# Designing a nanobody against a cell envelope biogenesis protein

Target, a cell envelope biogenesis protein: MAVLKLKLTQPMISVIQRCCIKGEPLRSYVNKRGRVCFEGIQDVGSTLFLTISGRAMLDYGNVLEVDIVKDGITYYNFTQEAMDICGVKNFKSL

Starting nanobody, numbered sequentially along the chain: QVQLQESGGGLVQPGGSLRLSCAASGDISTFLYMGWYRQSPGKQRELVATINRRGRTSHVYSVKGRFTISRENAKNAWYLQMNSLKPEDTGVYYCHALLGGLRESWGQGTQVTVSS

Predicted structure:
Amino acid sequence: MAVLKLKLTQPMISVIQRCCIKGEPLRSYVNKRGRVCFEGIQDVGSTLFLTISGRAMLDYGNVLEVDIVKDGITYYNFTQEAMDICGVKNFKSL
Amino acid sequence: QVQLQESGGGLVQPGGSLRLSCAASGDISTFLYMGWYRQSPGKQRELVATINRRGRTSHVYSVKGRFTISRENAKNAWYLQMNSLKPEDTGVYYCHALLGGLRESWGQGTQVTVSS
């Protein structure tokens, strides 16, 4: 089929799957040098990996939605479309 | 190489409105994603709202229904319409852009003060 699904990269798929399975939201913050960095919780990935993946998700669009900010930390939900593509359910809603 | 300039801040009473603008100049061909952030004294800079290249918006819960991020298609300008302002919205507001190549750009900030 020449028609492709939404073009999520393998790193994006991995992050979405891990976060959804663990029930752990992807988060971002502004570091002391003014960069937007991403972080996760246990077993989701390193800060560098998550920052590359998170920025790619923001760039791609229709993957992340902002939920809440607390103490400078932004918490994200994944869109239903992204979760469907990754074959996951039971997303932690904030 | 990409410069962002905010405008529209000021002093306003609680319940009032302000419209912030962010104008981009320079090589915007790699411009991917824009957000408004704010920073109150003694706190960390925090996200307020985002808009992507396709016009999809997101707003943090604390401003939902009161603030609206938007883009003017004919210009490389973005806006934050702020209604029903509260004292806790006081701070310096920054526009932020994600660019290709893991680059990003910030404006210099515009002060918003909400007090009676």
């Amino acid at each position: 089929m020449a028609v492709l699904k939404l073009k999520l990269t393998q790193p994006m798929i991995s992050v979405i799957q891990r976060c959804c399975i663990k029930g752990e939201p992807l988060r971002s913050y502004v570091n002391k040098r003014g960069r937007v960095c991403f972080e996760g919780i246990q077993d989701v990935g390193s800060t560098l990996f998550l920052t590359i993946s998170g920025r790619a998700m923001l760039d791609y669009g229709n993957v992340l939605e902002v939920d809440i900010v607390k103490d400078g930390i932004t918490y994200y939900n994944f869109t239903q479309e992204a979760m469907d593509i990754c074959g996951v359910k039971n997303f932690k809603s904030l | 190489q990409v410069q962002l300039q905010e405008s529209g801040g000021g002093l306003v009473q609680p319940g009032g409105s302000l419209r912030l603008s962010c104008a981009a100049s320079g090589d915007i061909s790699t411009f991917l994603y824009m957000g408004w952030y704010r920073q109150s004294p003694g706190k960390q800079r925090e996200l307020v709202a985002t808009i992507n290249r396709r016009g999809r918006t997101s707003h943090v819960y604390s401003v939902k229904g009161r603030f609206t991020i938007s883009r003017e298609n004919a210009k490389n300008a973005w806006y934050l319409q702020m209604n029903s302002l509260k004292p806790e919205d006081t701070g310096v507001y920054y526009c932020h852009a994600l660019l290709g190549g893991l680059r990003e750009s910030w404006g210099q900030g515009t002060q918003v003060t909400v007090s009676s």

All structures and binding outcomes here are computed, and none has been checked by experiment.

## The CDR3 and CDR2 contacts

The first candidate is E104Y. In the binder's CDR3, Glu104 forms a salt bridge with target Arg55, lies against Arg35 and hydrogen bonds to the Val36 backbone. The mutant is a far poorer predicted binder and is dropped. It cannot be placed reliably on the target, probably because tyrosine removes a negative charge that suits these arginines.

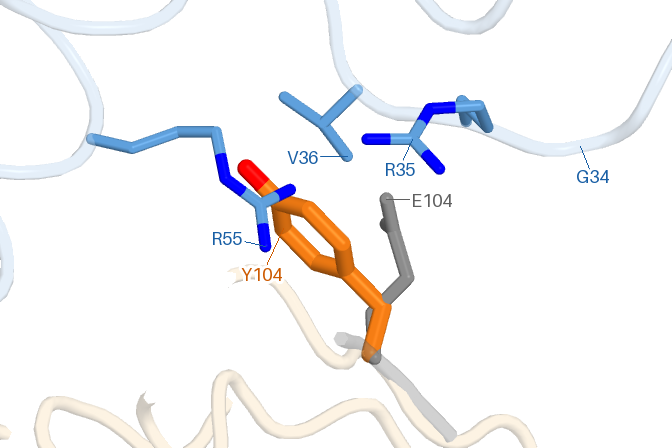
E104Y laid onto the parent's pose near target Arg35, Val36 and Arg55, with the old side chain gray, the new one orange and the target blue. The close-ups each come from a single predicted structure, whose polar contacts are dashed; a bond that most other predictions lack is treated as absent in the text.

Next comes R56T with L102Y. Binder Arg56, in CDR2, bonds to target Asn62 and Glu65, while CDR3's Leu102 makes a backbone hydrogen bond to Arg35. Expected affinity is about unchanged, so the parent stays. Thr56 has no lasting contact, while Tyr102 meets target Ile52 and bonds through its backbone to Arg55. A loss and a gain may be cancelling.

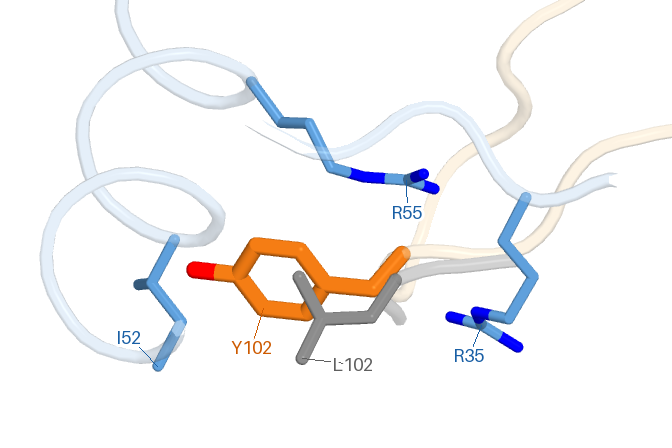
L102Y beside target Arg35, Ile52 and Arg55.

S58Q and L102M change Ser58, a CDR2 residue resting against target Val66, and Leu102 with its bond to Arg35. This candidate is a better predicted binder and becomes the parent. Gln58 hydrogen bonds to the backbone of target Leu64 and Val66, and Met102 keeps the Arg35 bond while reaching Ile52 and Arg55. An amide suits an exposed strand edge and flexible methionine suits a helix surface, so either could be responsible.

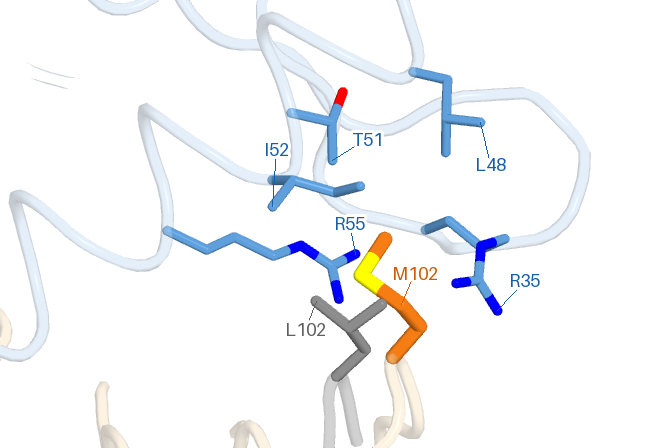
L102M among target Arg35, Leu48, Thr51, Ile52 and Arg55.

## Around the target's Arg55 and Asp59

L98D replaces a CDR3 leucine that leans on target Arg55. It is expected to reduce affinity sharply and is not kept. No dependable binding mode emerges. Aspartate might complement arginine, but in this parent, losing the nonpolar contact or burying a charge may cost more.

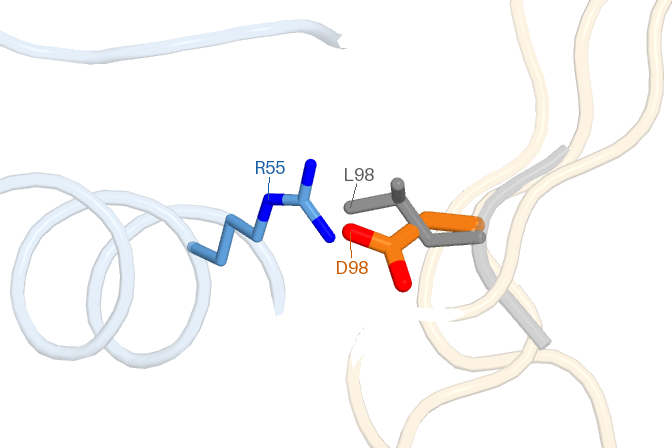
L98D laid onto the parent's pose, next to target Arg55.

In CDR1, L32A trims a leucine that touches target Asp59. The result is a better predicted binder and the new parent. Ala32 still touches Asp59, binder Met102 gains target Thr51, and binder Val60 loses Val66. A smaller side chain may let the nanobody settle differently, though the contacts give no clear explanation.

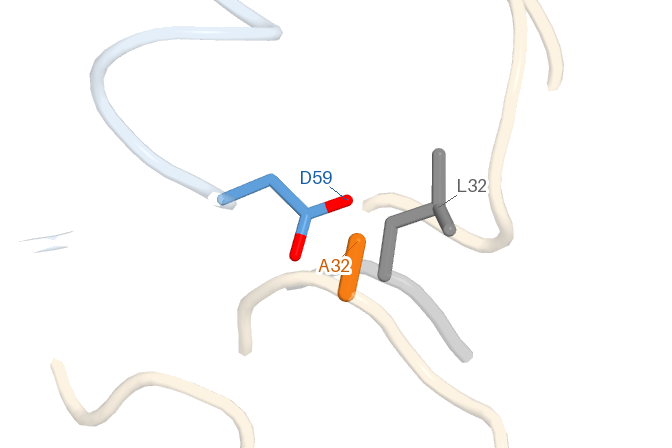
L32A beside target Asp59.

The next candidate combines M102L and E104H. Met102 lies against target Thr51 and Arg55, and Glu104 now forms salt bridges with both Arg35 and Arg55. Expected affinity falls steeply, and the pair is discarded. The complex has no reliable arrangement. Since the starting design accommodates Leu102, the missing carboxylate is the likelier cause.

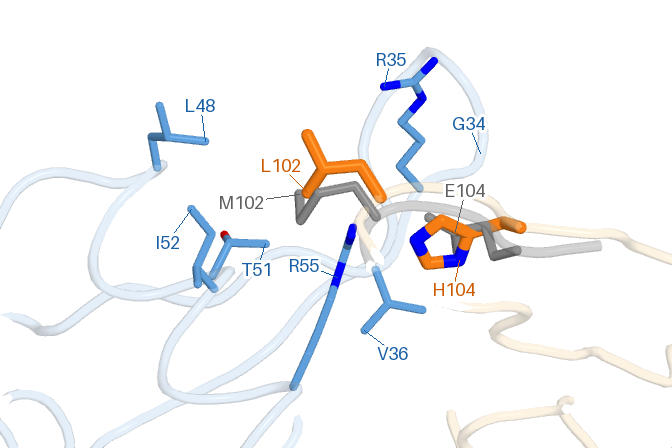
E104H and M102L near target Arg35, Val36, Thr51 and Arg55.

A32I with M102Y alters the binder's contact with target Asp59 at position 32, and with Thr51 and Arg55 at 102. This is a comparable predicted binder, so the parent stands. The nanobody shifts: Ile32 meets target Leu58, and Tyr102 contacts Arg55 and hydrogen bonds to Asp59 and the Val36 backbone. CDR2 gains bonds to target Tyr60 and Asn62 but loses one to Leu64, and framework contacts with Val30 and Val69 go. It looks like an even trade.

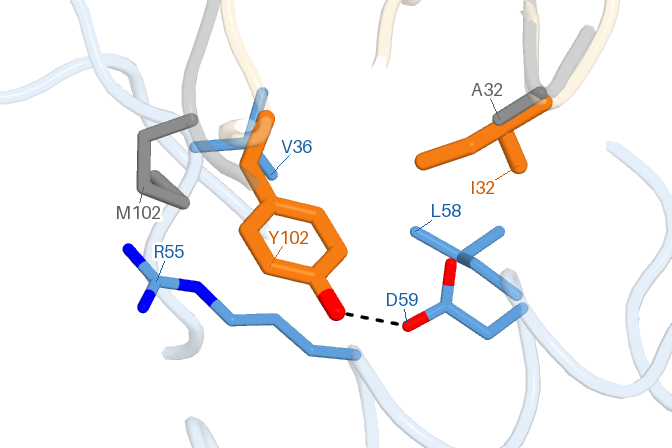
M102Y and A32I, with the old binder laid onto the new pose, near target Val36, Arg55, Leu58 and Asp59.

L98W puts tryptophan in place of the leucine against target Arg55. It is expected to reduce affinity and is set aside. Trp98 still touches Arg55, and binder Gly101 adds a backbone bond to it, but Met102 loses target Thr51. The large ring may push CDR3 out of its preferred position.

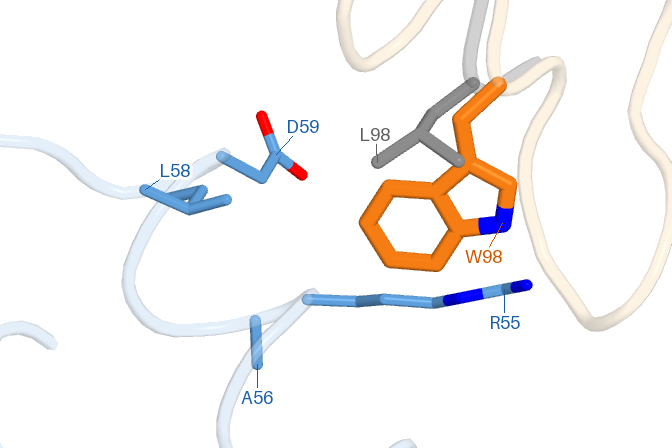
L98W beside target Arg55, Leu58 and Asp59.

E104Y is then tried in the current parent, where Glu104 bridges target Arg35 and Arg55 and bonds to the Val36 backbone. Again it gives a much poorer predicted binder and is dropped. With no trustworthy placement, the mutations adopted so far apparently cannot cover for the lost acid.

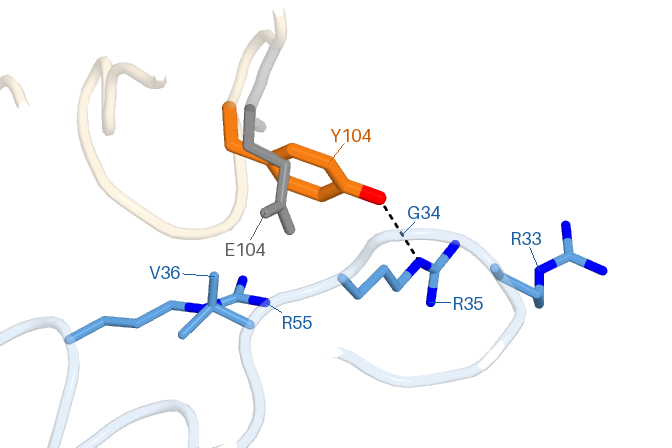
E104Y near target Arg35, Val36 and Arg55.

R53Y and L98F replace CDR2's Arg53, which forms a salt bridge with target Asp59, and Leu98, which touches Arg55. Together they are expected to reduce affinity greatly, and neither is kept. Tyr53 only grazes Asp59. Phe98 reaches target Val36, Arg55 and Leu58, but Met102 loses Thr51, as it does with Trp98. Both the broken charge pair and the extra bulk may contribute.

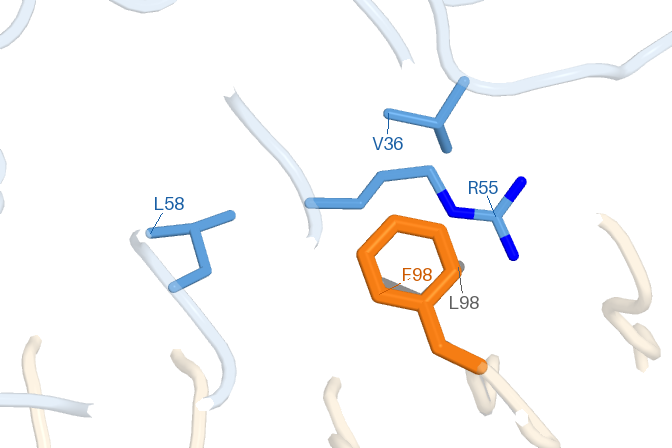
L98F among target Val36, Arg55 and Leu58.

## The strand edge and the helix face

The following candidate carries Q58N and M102L. Binder Gln58 bonds to the backbone of target Leu64 and Val66, while Met102 rests on Thr51 and Arg55. It is a poorer predicted binder, and the parent remains. Asn58 keeps the Val66 bond but misses Leu64, plausibly because it is shorter. Leu102 bonds to Arg35 and touches Leu48, without methionine's contacts. The two effects cannot be separated.

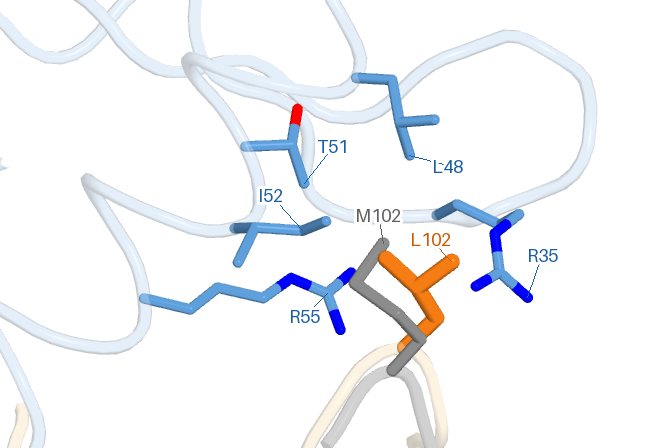
M102L near target Arg35, Leu48, Thr51 and Arg55.

Y33R with R54S changes Tyr33 of CDR1, which lies against target Leu58, and Arg54 of CDR2, which only brushes Tyr60. Predicted affinity hardly moves, and the parent is retained. Arg33 also touches Leu58, while Ser54 has no consistent partner. Neither original side chain seems essential in this parent.

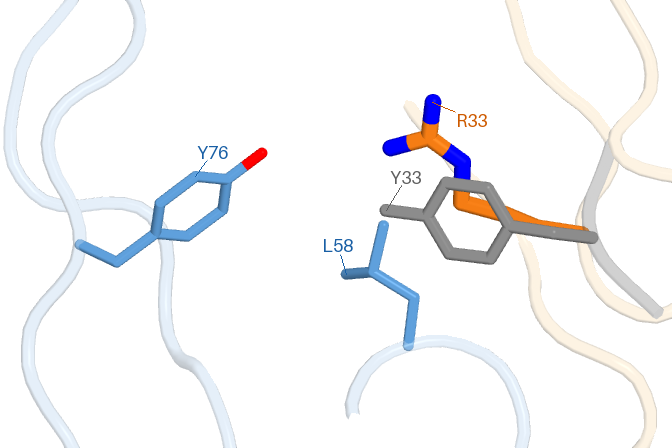
Y33R near target Leu58 and Tyr76.

Y33T and L98D come next, replacing the tyrosine against target Leu58 and the leucine against Arg55. The pair is expected to enhance affinity and is carried forward. Asp98 forms a salt bridge with Arg55, and Thr33 lightly touches Leu58 and Asp59. Binder Asn52 gains a bond to the Asp59 backbone, and framework Tyr37 reaches target Val36.

L98D alone was strongly disfavored when the parent had Leu32 and Tyr33. Perhaps the smaller CDR1 residues allow an approach in which aspartate can pair with Arg55. Whatever the mechanism, its predicted value depends on the surrounding sequence.

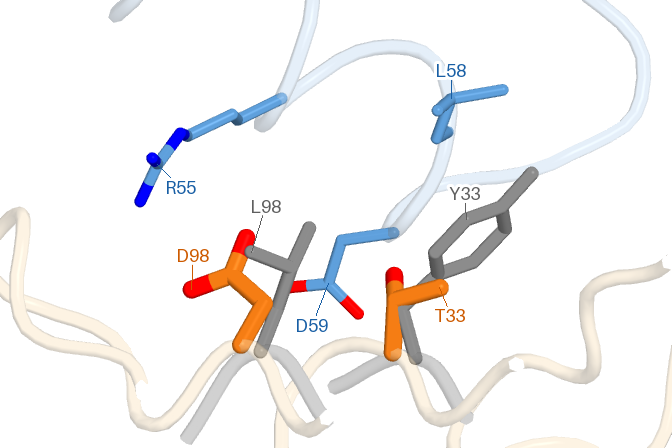
Y33T and L98D beside target Arg55, Leu58 and Asp59.

## CDR2 and CDR1 side chains

T57E changes a CDR2 threonine with no persistent target contact. It is expected to leave affinity much the same and is not adopted. Glu57 finds no partner either, which suggests that added negative charge does little without a basic residue in reach.

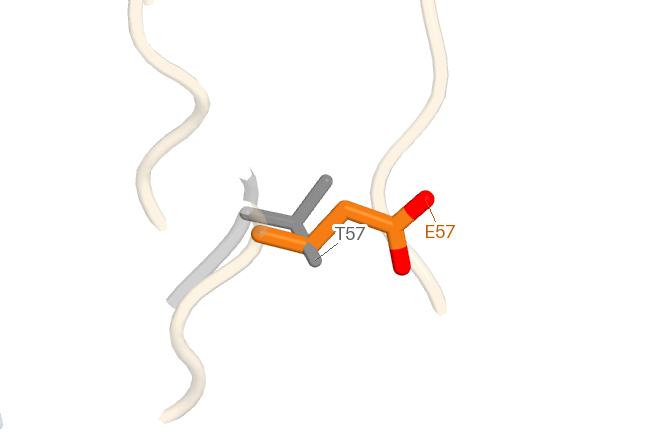
T57E, with no target residue close enough to be drawn.

T33A shortens the threonine that skims target Leu58 and Asp59. This makes a poorer predicted binder, so Thr33 stays. Ala33 has no regular contact with the target. Threonine's light touch may matter, or its branched side chain may support the local conformation.

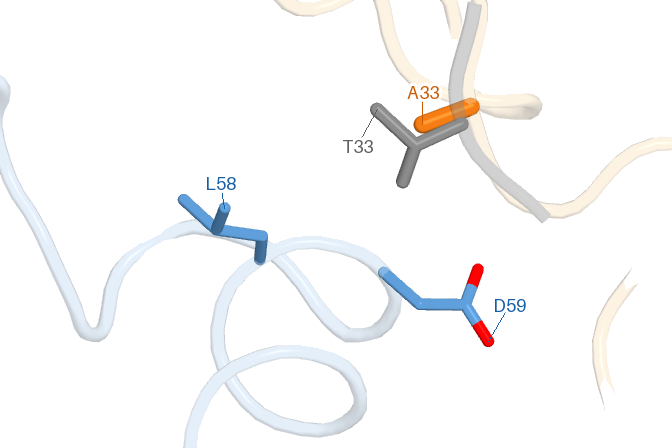
T33A near target Leu58 and Asp59.

R53D with R54L replaces adjacent binder arginines. Arg53 pairs with target Asp59, and in this parent Arg54 hydrogen bonds to the backbone of Asp59 and Tyr60. The combination is expected to reduce affinity and is left behind. Asp53 puts a negative charge close to Asp59, and Leu54 loses touch with the target, although Met102 gains contact with Arg35. Repulsion and lost hydrogen bonds are both plausible causes.

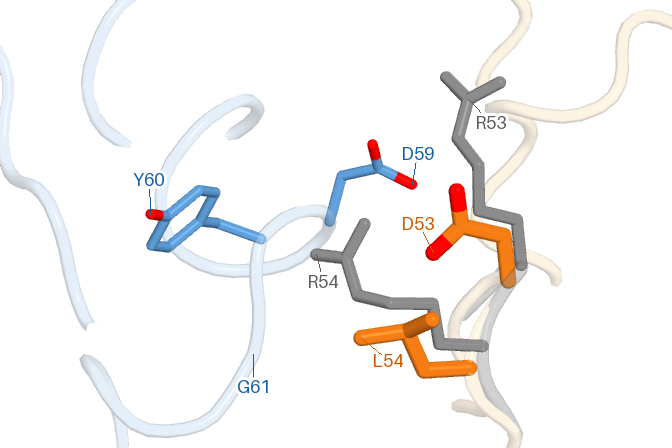
R54L and R53D near target Asp59, Tyr60 and Gly61.

## CDR3 beside the target's Arg35

E104Y is tested in the parent carrying Asp98, where Glu104 still engages target Arg35, Arg55 and Val36. The candidate is a poorer predicted binder and is not kept, though the drop is smaller than before. Tyr104 lies against target Gly34 and Arg35 without salt bridges, while binder Met102 loses Thr51 and Trp106 loses Val36. Asp98 may soften the loss by giving Arg55 another acidic partner.

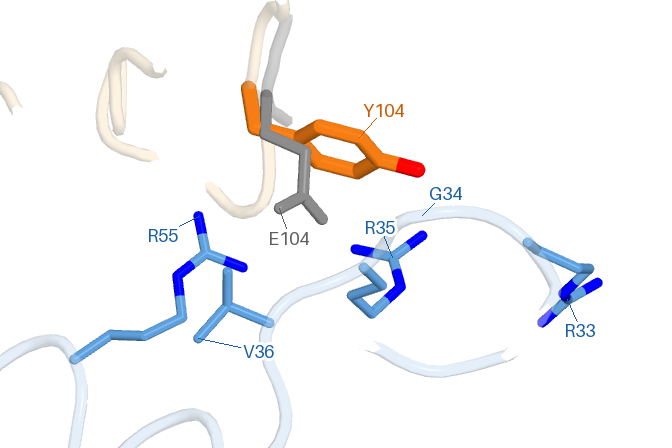
E104Y near target Gly34, Arg35, Val36 and Arg55.

## What this target wants from a binder

The best design carries L32A, Y33T, S58Q, L98D and L102M. It is a far better predicted binder than the start, with a confidently modelled interface.

Final sequence: QVQLQESGGGLVQPGGSLRLSCAASGDISTFATMGWYRQSPGKQRELVATINRRGRTQHVYSVKGRFTISRENAKNAWYLQMNSLKPEDTGVYYCHADLGGMRESWGQGTQVTVSS

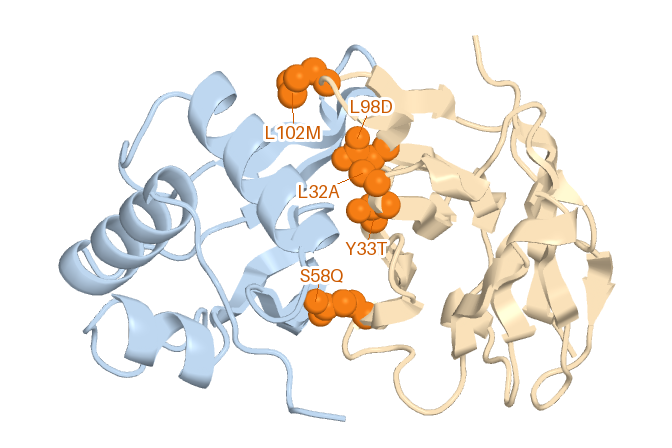
The final complex, with the target pale blue, the binder pale orange and side chains that differ from the start as orange spheres.

Above all, the predictions favor matching the target's charges. Binder Glu104 serves target Arg35 and Arg55, and every candidate replacing it fares worse. Asp98 adds a partner for Arg55, but is favored only in the design with Ala32 and Thr33. Target Asp59 appears to want a positive residue at binder position 53, though Arg53 is never changed alone.

Around these charges, the favored binder has small CDR1 side chains, with alanine at 32 and threonine at 33, and flexible Met102 against target Thr51 and Ile52. Binder Asn52 and Arg54 offer hydrogen bonds to the helix backbone, and Gln58 is long enough to reach the backbone of both Leu64 and Val66.

The framework also carries the modelled interface, although it is never mutated. Binder Tyr37 and Trp106 cover target Val30 and Val36, Leu47 and Val60 meet Val66, and Tyr61 pairs backbone to backbone with Asp67.

The predictions argue against losing the acid at binder position 104, placing a large aromatic at 98, shrinking 33 to alanine, or putting a negative charge opposite target Asp59.